Interviewer: The target is a phage tail assembly protein from a Rhodospirillales bacterium: MKTEDWKKIGVEWQEDGSATITLTFPINVGGAKSTKVQMICPSLDQVEAINADKTGDPVAREKRGIAGMMGLAPEELGQIKFPDYRRVQMVYADFLAGTPPMFIGSACEAQSGFSPAIFTSPSTT

The starting minibinder is: PLRYRIEGDTVILESDEIRVEITAEEGSAMFTYRNRDFRLGLNSYKGKALALLLEYNELGFIDFTFFKENTADELMQRVVDKINQ

This is the structural model for those sequences.
Amino acid sequence: MKTEDWKKIGVEWQEDGSATITLTFPINVGGAKSTKVQMICPSLDQVEAINADKTGDPVAREKRGIAGMMGLAPEELGQIKFPDYRRVQMVYADFLAGTPPMFIGSACEAQSGFSPAIFTSPSTT
Amino acid sequence: PLRYRIEGDTVILESDEIRVEITAEEGSAMFTYRNRDFRLGLNSYKGKALALLLEYNELGFIDFTFFKENTADELMQRVVDKINQ
């Protein structure tokens, strides 16, 4: 999915590899109404931590991972209406197993030498 | 059952139902196998082979599994074993 397609559904990918999601239905964050939330590119350690925590059913595990990547309390994430959550979920899936726009060579993991090619020689950079 | 082959920097997933190619450039693919919807992302990091397998339920919620192995063959065997469960 290209950057222009993401923008049509209210998702704007940032130069630092984060994603800004515009909500149709505002939520309260820290006592203020917000129509924008942000998801931050997870580190490898964060991905491993999300995977290792098998507590709860798949829904509970997904929400816990998303809340961590968004810096939201469970109560704050729970305010997101389901149509907005669908777009949050699409961004989450792209961080885990996709190729976000500009992820190759520009995301936080690319700066650490993280590569999508599993069969090349180990990165020395 | 779903099987894998590795040809150069391309991973091929194949059965009677489907054929999916994941090139090093693409790094990921979405596919459906036995009415289960998957997304598989492949990576490497410091000499380790990594995979992130997402399985979607009917409502679109994601059950995610992370794999880390020393070789691509060990990795892909674990991945297809998980998918074939």

Designer: All structures and binding changes here are computed predictions, not measurements.

Interviewer: The first trial is p.Ile62Ala. The binder's Ile62 packs against target Gln89, and its backbone hydrogen-bonds to target Glu62. What is the expected outcome?

Designer: Binding is likely much impaired relative to the start. The variant has no reliable placement on the target. Alanine retains the backbone groups, so the missing side-chain bulk may be what matters in this sequence. Ile62 stays.

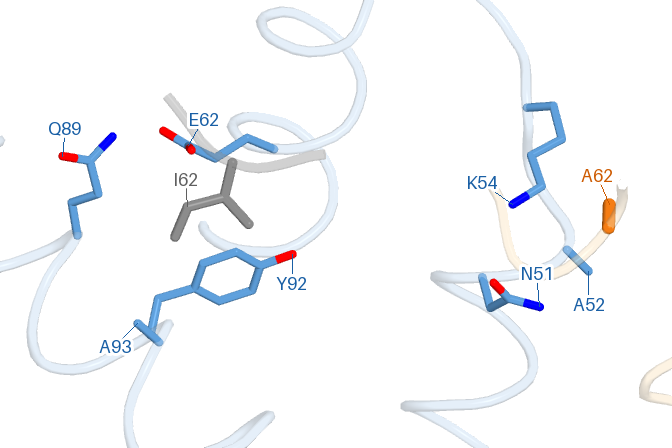
Binder p.Ile62Ala overlaid on the earlier pose near target Glu62 and Gln89, with the old side chain gray, the new one orange and target residues blue. Here and below, any dashes link polar atoms that lie close in one sampled model; a bond that most other predictions lack is treated as absent in the text.

Interviewer: On the same strand, binder Phe61 sits against target Val59, Phe82 and Tyr85. Is p.Phe61Leu likely to gain or lose affinity?

Designer: Likely to lose a great deal, and again no convincing complex emerges. Leucine is hydrophobic too, but probably cannot replace a broad, flat ring in this partly aromatic patch. We keep Phe61.

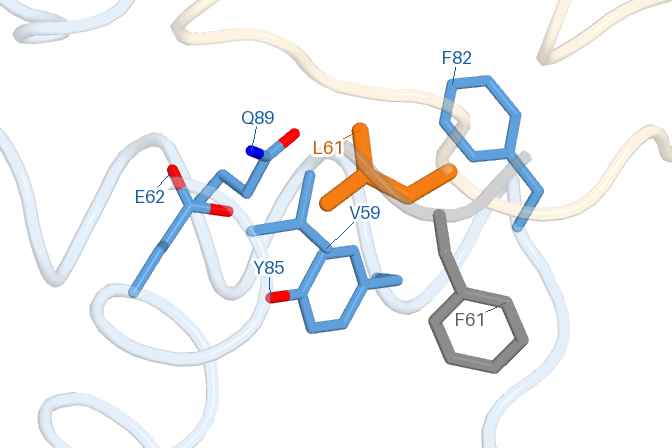
Binder p.Phe61Leu with target Val59, Phe82 and Tyr85.

Interviewer: Binder Leu52, on the preceding strand, rests on target Leu96. Up, down or flat after p.Leu52Gly?

Designer: Sharply up in the prediction, making this the best design so far. Gly52 only grazes Leu96, but binder Leu54 now reaches that residue, and binder Arg39 gains a hydrogen bond to target Thr99. Removing the side chain may let the sheet settle more comfortably against the target.

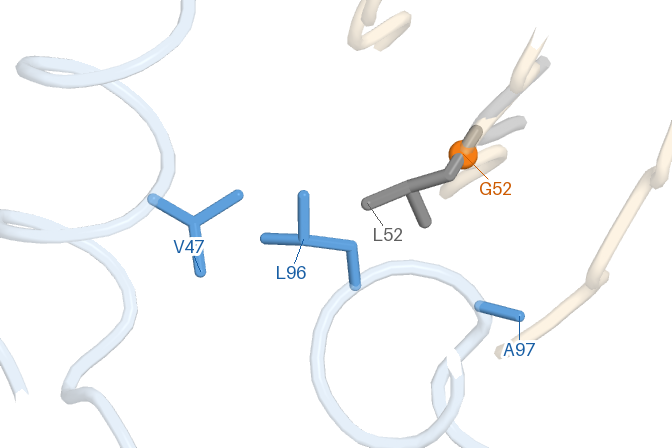
Binder p.Leu52Gly with target Val47, Leu96 and Ala97.

Interviewer: Next come p.Thr32Val and p.Gly52Leu together. Binder Thr32 has no stable target contact, and Gly52 skims target Leu96. How does this compare with the best design so far?

Designer: Its predicted affinity falls far short. Val32 makes no lasting contact either. Leu52 presses on Leu96 again, the binder shifts, and its Arg39 loses the bond to target Thr99. The restored bulk is the likelier cause, though the valine is not tested alone. Neither is kept.

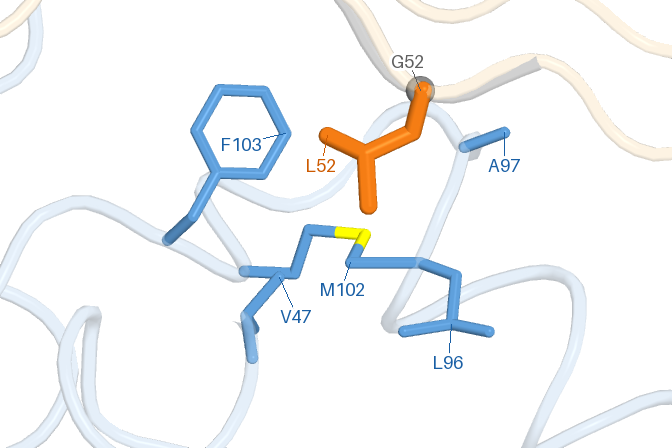
Binder p.Gly52Leu with target Val47, Leu96 and Ala97.

Interviewer: Does p.Gly52Ile alone, replacing that same light touch on target Leu96, cost us anything?

Designer: Yes, a large loss of binding is predicted. Isoleucine packs on Leu96, but the pose moves, and binder Arg39, Leu42 and Ser44 lose their contacts with target Thr99, Ile118 and Ser115, respectively. Both large side chains seem to prop the binder out of position, so Gly52 remains.

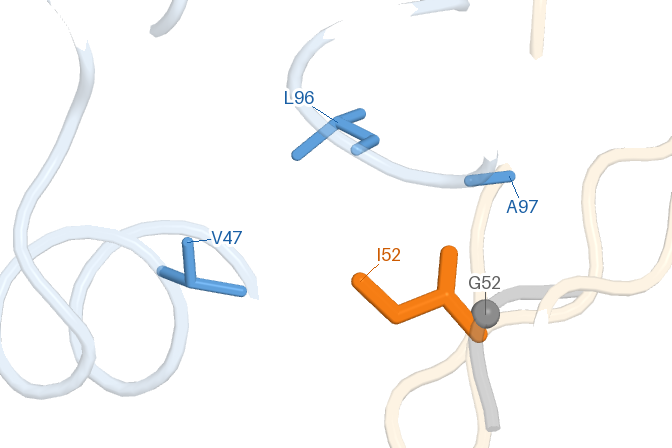
Binder p.Gly52Ile with target Val47, Leu96 and Ala97.

Interviewer: Binder Asn43 hydrogen-bonds to the backbone of target Gly98, and the loop residue Gly47 brushes target Pro122. What do you expect from p.Asn43Glu with p.Gly47Pro?

Designer: Binding is likely severely impaired, with no trustworthy pose. Glutamate cannot donate a hydrogen bond as asparagine can, and proline restricts a loop that glycine leaves flexible. Either could be responsible, and both are dropped.

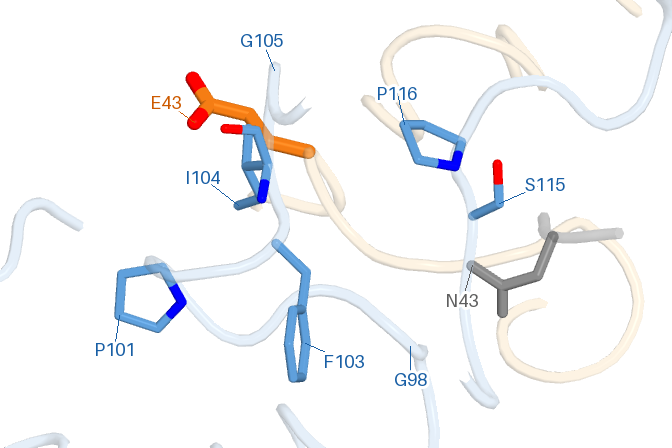
Binder p.Asn43Glu overlaid on the earlier pose near target Gly98, Ser115 and Pro116.

Interviewer: Binder Glu26, in a loop, grazes target Thr99 and Ile104, while Leu54 lies on target Ala93, Leu96 and Ala97. Do p.Glu26Asp and p.Leu54Val gain or lose affinity?

Designer: They likely lose it, and are set aside. Asp26 has no steady contact, and Val54 only just reaches Ala93 and Leu96. Thinner hydrophobic packing on that helix is a plausible cause, but both side chains shorten at once.

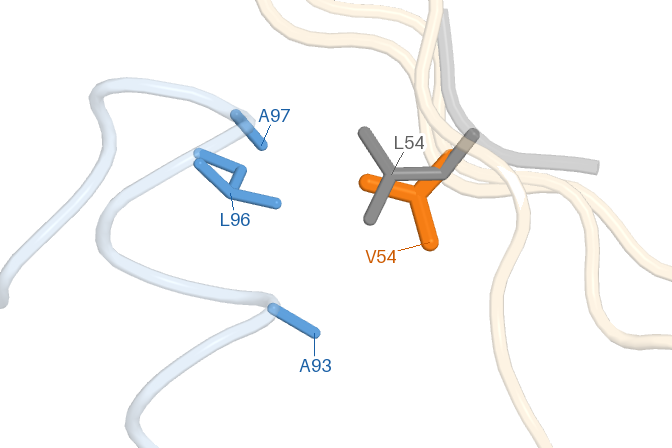
Binder p.Leu54Val with target Ala93, Leu96 and Ala97.

Interviewer: Gly41, in a binder strand, lightly touches target Ala97. Up, down or flat with p.Gly41Ala?

Designer: Down, by the prediction. The new methyl group packs on Ala97, but binder Leu54 loses that residue, and binder Arg39 stops packing on target Asp94. Even a methyl may be too much where the chains approach so closely. Gly41 stays.

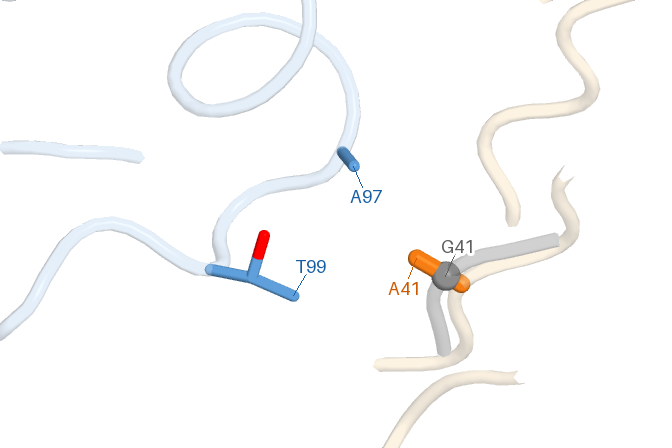
Binder p.Gly41Ala with target Ala97 and Thr99.

Interviewer: Binder Ile22 has no regular target contact, and the loop residue Gly27 skims target Thr99 and Pro116. How does p.Ile22Tyr with p.Gly27Lys compare?

Designer: It is predicted to outperform the best design so far, and both changes carry forward. Tyr22 makes no steady contact, while Lys27 packs on Thr99. The pose shifts, and the backbone of binder Phe64 gains a hydrogen bond to target Arg61, though other contacts go. Lysine's long chain may help, but neither change can be credited alone.

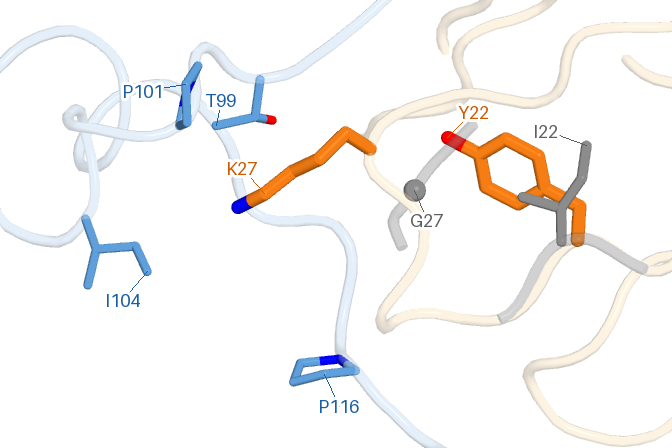
Binder p.Gly27Lys and p.Ile22Tyr with target Thr99, Ile104 and Pro116.

Interviewer: In this new background, binder Phe61 contacts target Val59 and Tyr85. Does p.Phe61Leu cost anything here?

Designer: Yes, predicted binding drops heavily. Leucine packs on target Tyr92 instead, and binder Gly60 and Ile62 lose their backbone hydrogen bonds to target Gln89 and Glu62. The ring appears to hold this stretch of strand where those bonds can form, and we retain it.

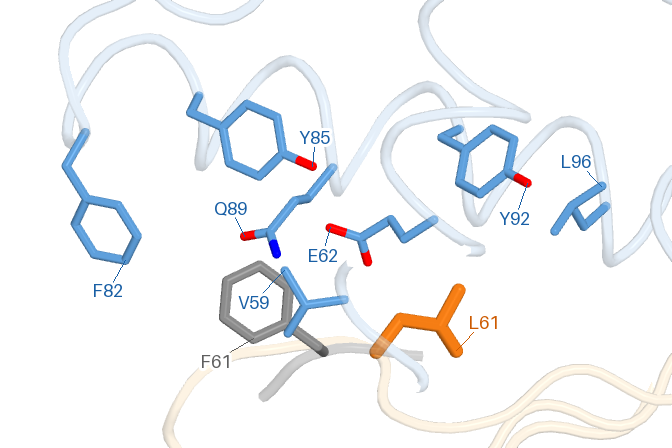
Binder p.Phe61Leu with target Val59, Tyr85 and Tyr92.

Interviewer: Binder Leu54 now rests on target Ala93 and Ala97. What is expected of p.Leu54Met?

Designer: Binding is likely impaired, so leucine stays. Methionine keeps both contacts and adds target Leu96, yet the pose shifts and binder Phe64 loses its bond to target Arg61. Given the valine result too, leucine's particular shape may suit this spot better than a shorter or longer chain.

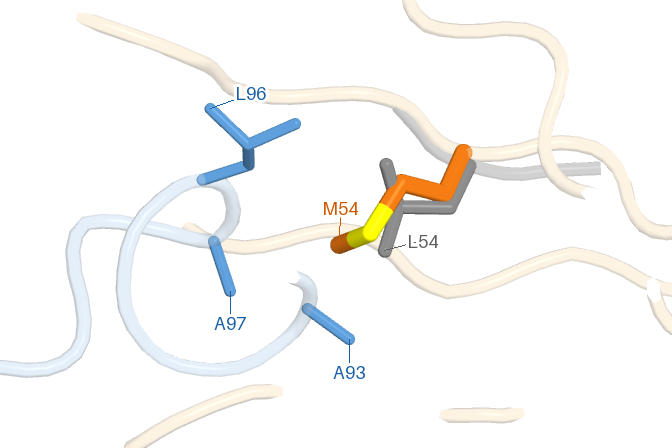
Binder p.Leu54Met with target Ala93, Leu96 and Ala97.

Interviewer: Ala24, in a binder loop, sits against target Pro116. Is p.Ala24Val likely to gain or lose affinity?

Designer: Likely neither; affinity probably holds. Valine touches both Pro116 and target Ala117, but in the shifted pose binder Lys27 leaves target Thr99. Gains and losses may cancel, and the change is not adopted.

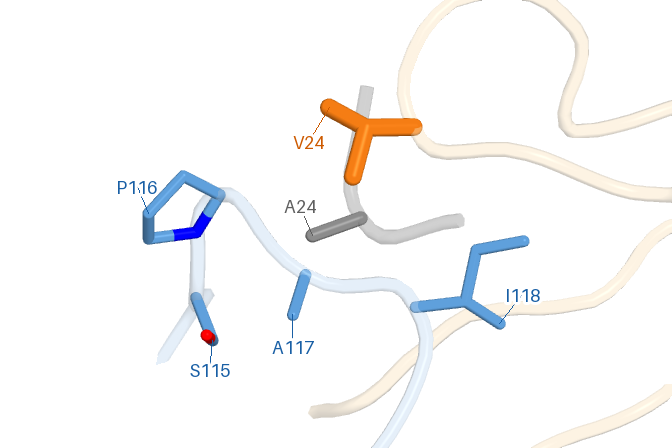
Binder p.Ala24Val with target Pro116 and Ala117.

Interviewer: Binder Gly41 grazes target Ala97. Binder Phe64 packs among target Val47, Ile50, Asn51 and Leu96, with that backbone bond to Arg61. Up, down or flat for p.Gly41Tyr plus p.Phe64Leu?

Designer: Steeply down in the prediction, without a dependable pose. Tyrosine could crowd a site where even alanine is unfavorable, and leucine could underfill the ring's pocket. Their effects cannot be separated, and neither is kept.

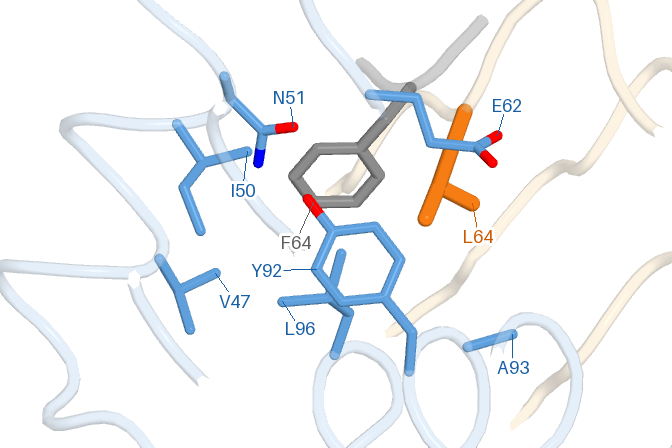
Binder p.Phe64Leu with target Val47, Ile50, Asn51 and Leu96.

Interviewer: Binder Ile62 currently packs on target Gln89 and Ala93, and its backbone bonds to target Glu62. How does p.Ile62Ala compare in this setting?

Designer: It outperforms the best design so far in predicted affinity and takes its place. Ala62 keeps the backbone bond and gives up the packing, so the contacts do not explain the gain. The same change is very unfavorable in the starting sequence, which suggests that its effect depends on the changes since made at binder positions 22, 27 and 52.

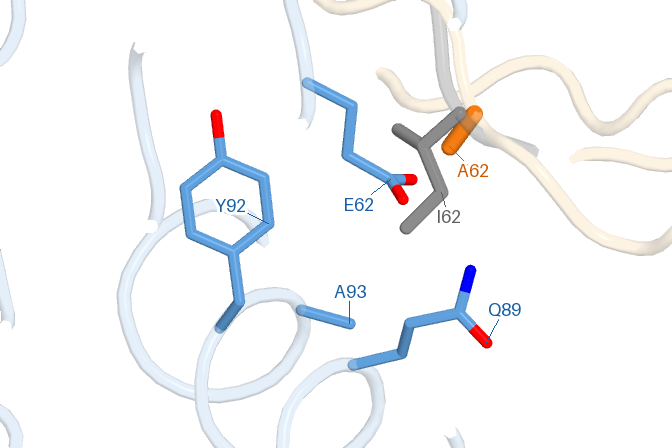
Binder p.Ile62Ala with target Glu62, Gln89 and Ala93.

Interviewer: Binder Asn57 brushes target Val59. Binder Phe66 lies against target Leu44, Val47, Glu48 and Asn51, and its backbone bonds to Asn51. Is there a cost to p.Asn57Ile with p.Phe66Glu?

Designer: Yes, a large predicted one, and no credible complex forms. Glutamate would put a negative charge on a largely hydrophobic patch beside Glu48. That is my main suspect, although Ile57 may contribute. Both are discarded.

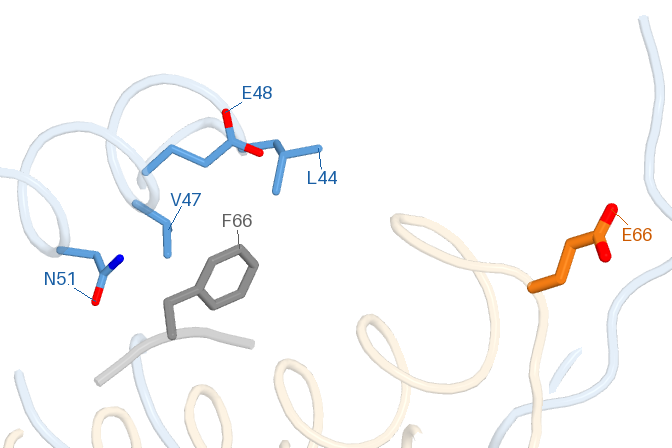
Binder p.Phe66Glu overlaid on the earlier pose near target Leu44, Val47, Glu48 and Asn51.

Interviewer: What is the expected outcome of p.Phe64Gln, which replaces the binder ring nestled among target Val47, Ile50, Asn51 and Leu96?

Designer: Binding is likely greatly impaired. Glutamine retains only Leu96, and binder Ser28 loses its contacts with target Ala97 and Gly98. A slimmer, polar side chain probably fills this mostly nonpolar pocket poorly. Phe64 stays.

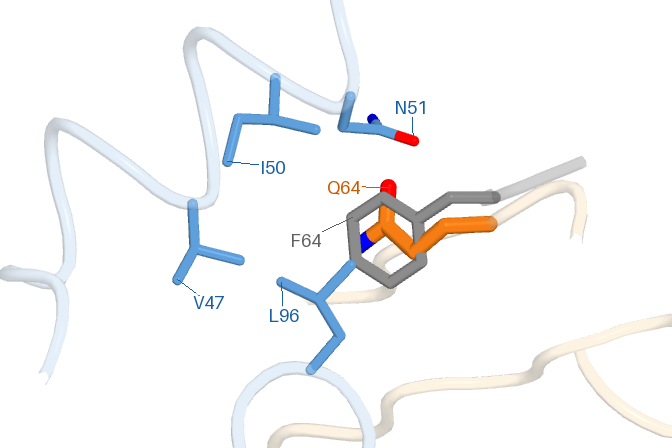
Binder p.Phe64Gln with target Val47, Ile50, Asn51 and Leu96.

Interviewer: Further along that strand, binder Lys68 forms a salt bridge with target Glu48. Does p.Lys68Val gain or lose affinity?

Designer: It likely loses a lot. Valine has no stable contact, and the binder shifts. Short and uncharged, it cannot pair with Glu48, a pairing that probably secures this end of the strand. We keep the lysine.

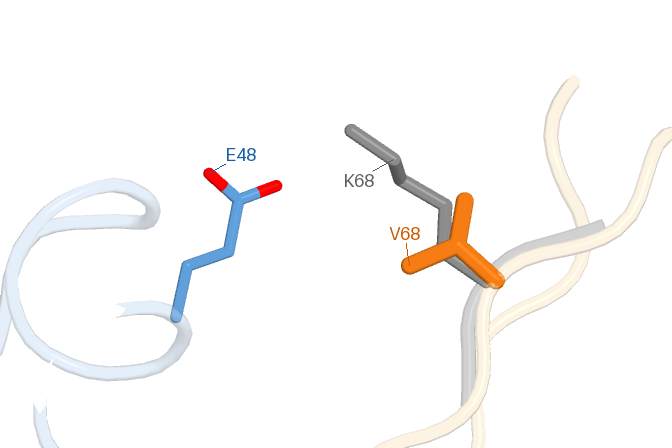
Binder p.Lys68Val with target Glu48.

Interviewer: Leu75, in the binder's helix, packs on target Phe119. Up, down or flat after p.Leu75Val?

Designer: Flat, as predicted. Valine loses steady contact with Phe119 and the pose moves, but several other binder residues surround that ring and may compensate. With no clear gain, Leu75 remains.

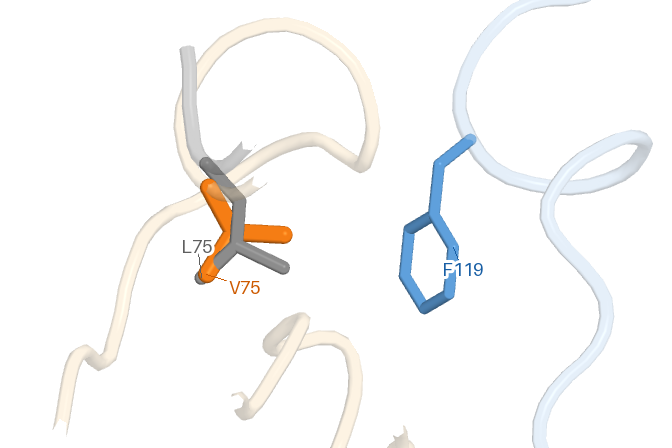
Binder p.Leu75Val with target Phe119.

Interviewer: Binder Lys27 now only grazes target Thr99, and Leu42, on a strand, packs on target Phe119. How does p.Lys27Asn with p.Leu42Gln compare?

Designer: Its predicted affinity falls far short, and its placement is unreliable. A polar glutamine may spoil the hydrophobic seat for Phe119, but the loop change could also matter. Neither carries forward.

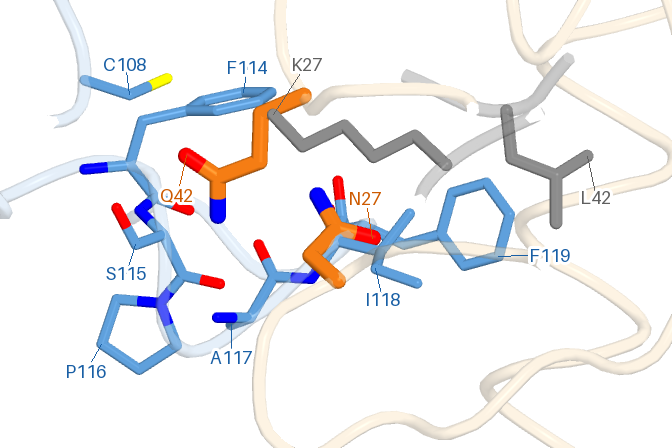
Binder p.Leu42Gln and p.Lys27Asn overlaid on the earlier pose near target Pro116, Ile118 and Phe119.

Interviewer: Which design is best overall?

Designer: The one combining p.Ile22Tyr, p.Gly27Lys, p.Leu52Gly and p.Ile62Ala, with a confidently modelled interface and far better predicted binding than the start: PLRYRIEGDTVILESDEIRVEYTAEEKSAMFTYRNRDFRLGLNSYKGKALAGLLEYNELGFADFTFFKENTADELMQRVVDKINQ

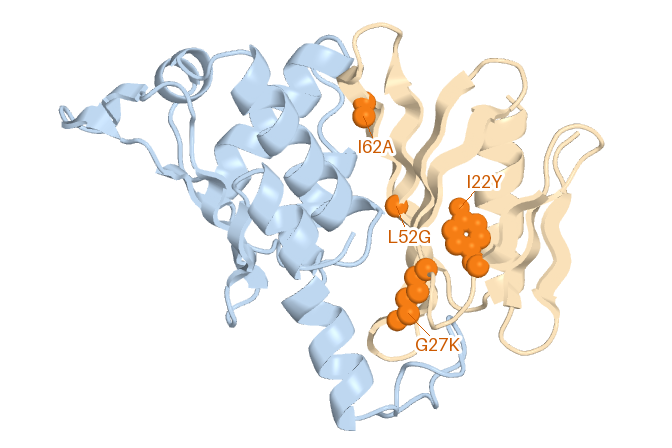
The whole final complex, with the target pale blue, the binder pale orange and side chains that differ from the start as orange spheres.

Interviewer: What does this target want from a binder?

Designer: The predictions favor a strand bearing three aromatic rings: Phe61 against target Val59, Phe82 and Tyr85; Phe64 among target Val47, Ile50 and Leu96; and Phe66 by target Leu44 and Val47, though Phe66 is changed only in a pair. Backbone hydrogen bonds from binder positions 60, 62 and 66 line up that strand. Positive side chains meet the target's acids, Lys68 at Glu48 and Arg39 at Asp94, while binder Asp63 pairs with target Arg61; of these, only Lys68 is tested.

Facing target Ala93, Leu96 and Ala97, they favor glycine at binder positions 41 and 52 and leucine at 54. Alanine suits position 62, but only in the later background. Target Phe119 sits in a mostly hydrophobic cradle that includes binder Val11, Leu42, Ala72 and Met76, with some latitude at 75.

They disfavor shrinking the rings or replacing them with polar groups, removing the charge at 68, and adding bulk at 41 or 52, where an extra contact comes with weaker predicted binding.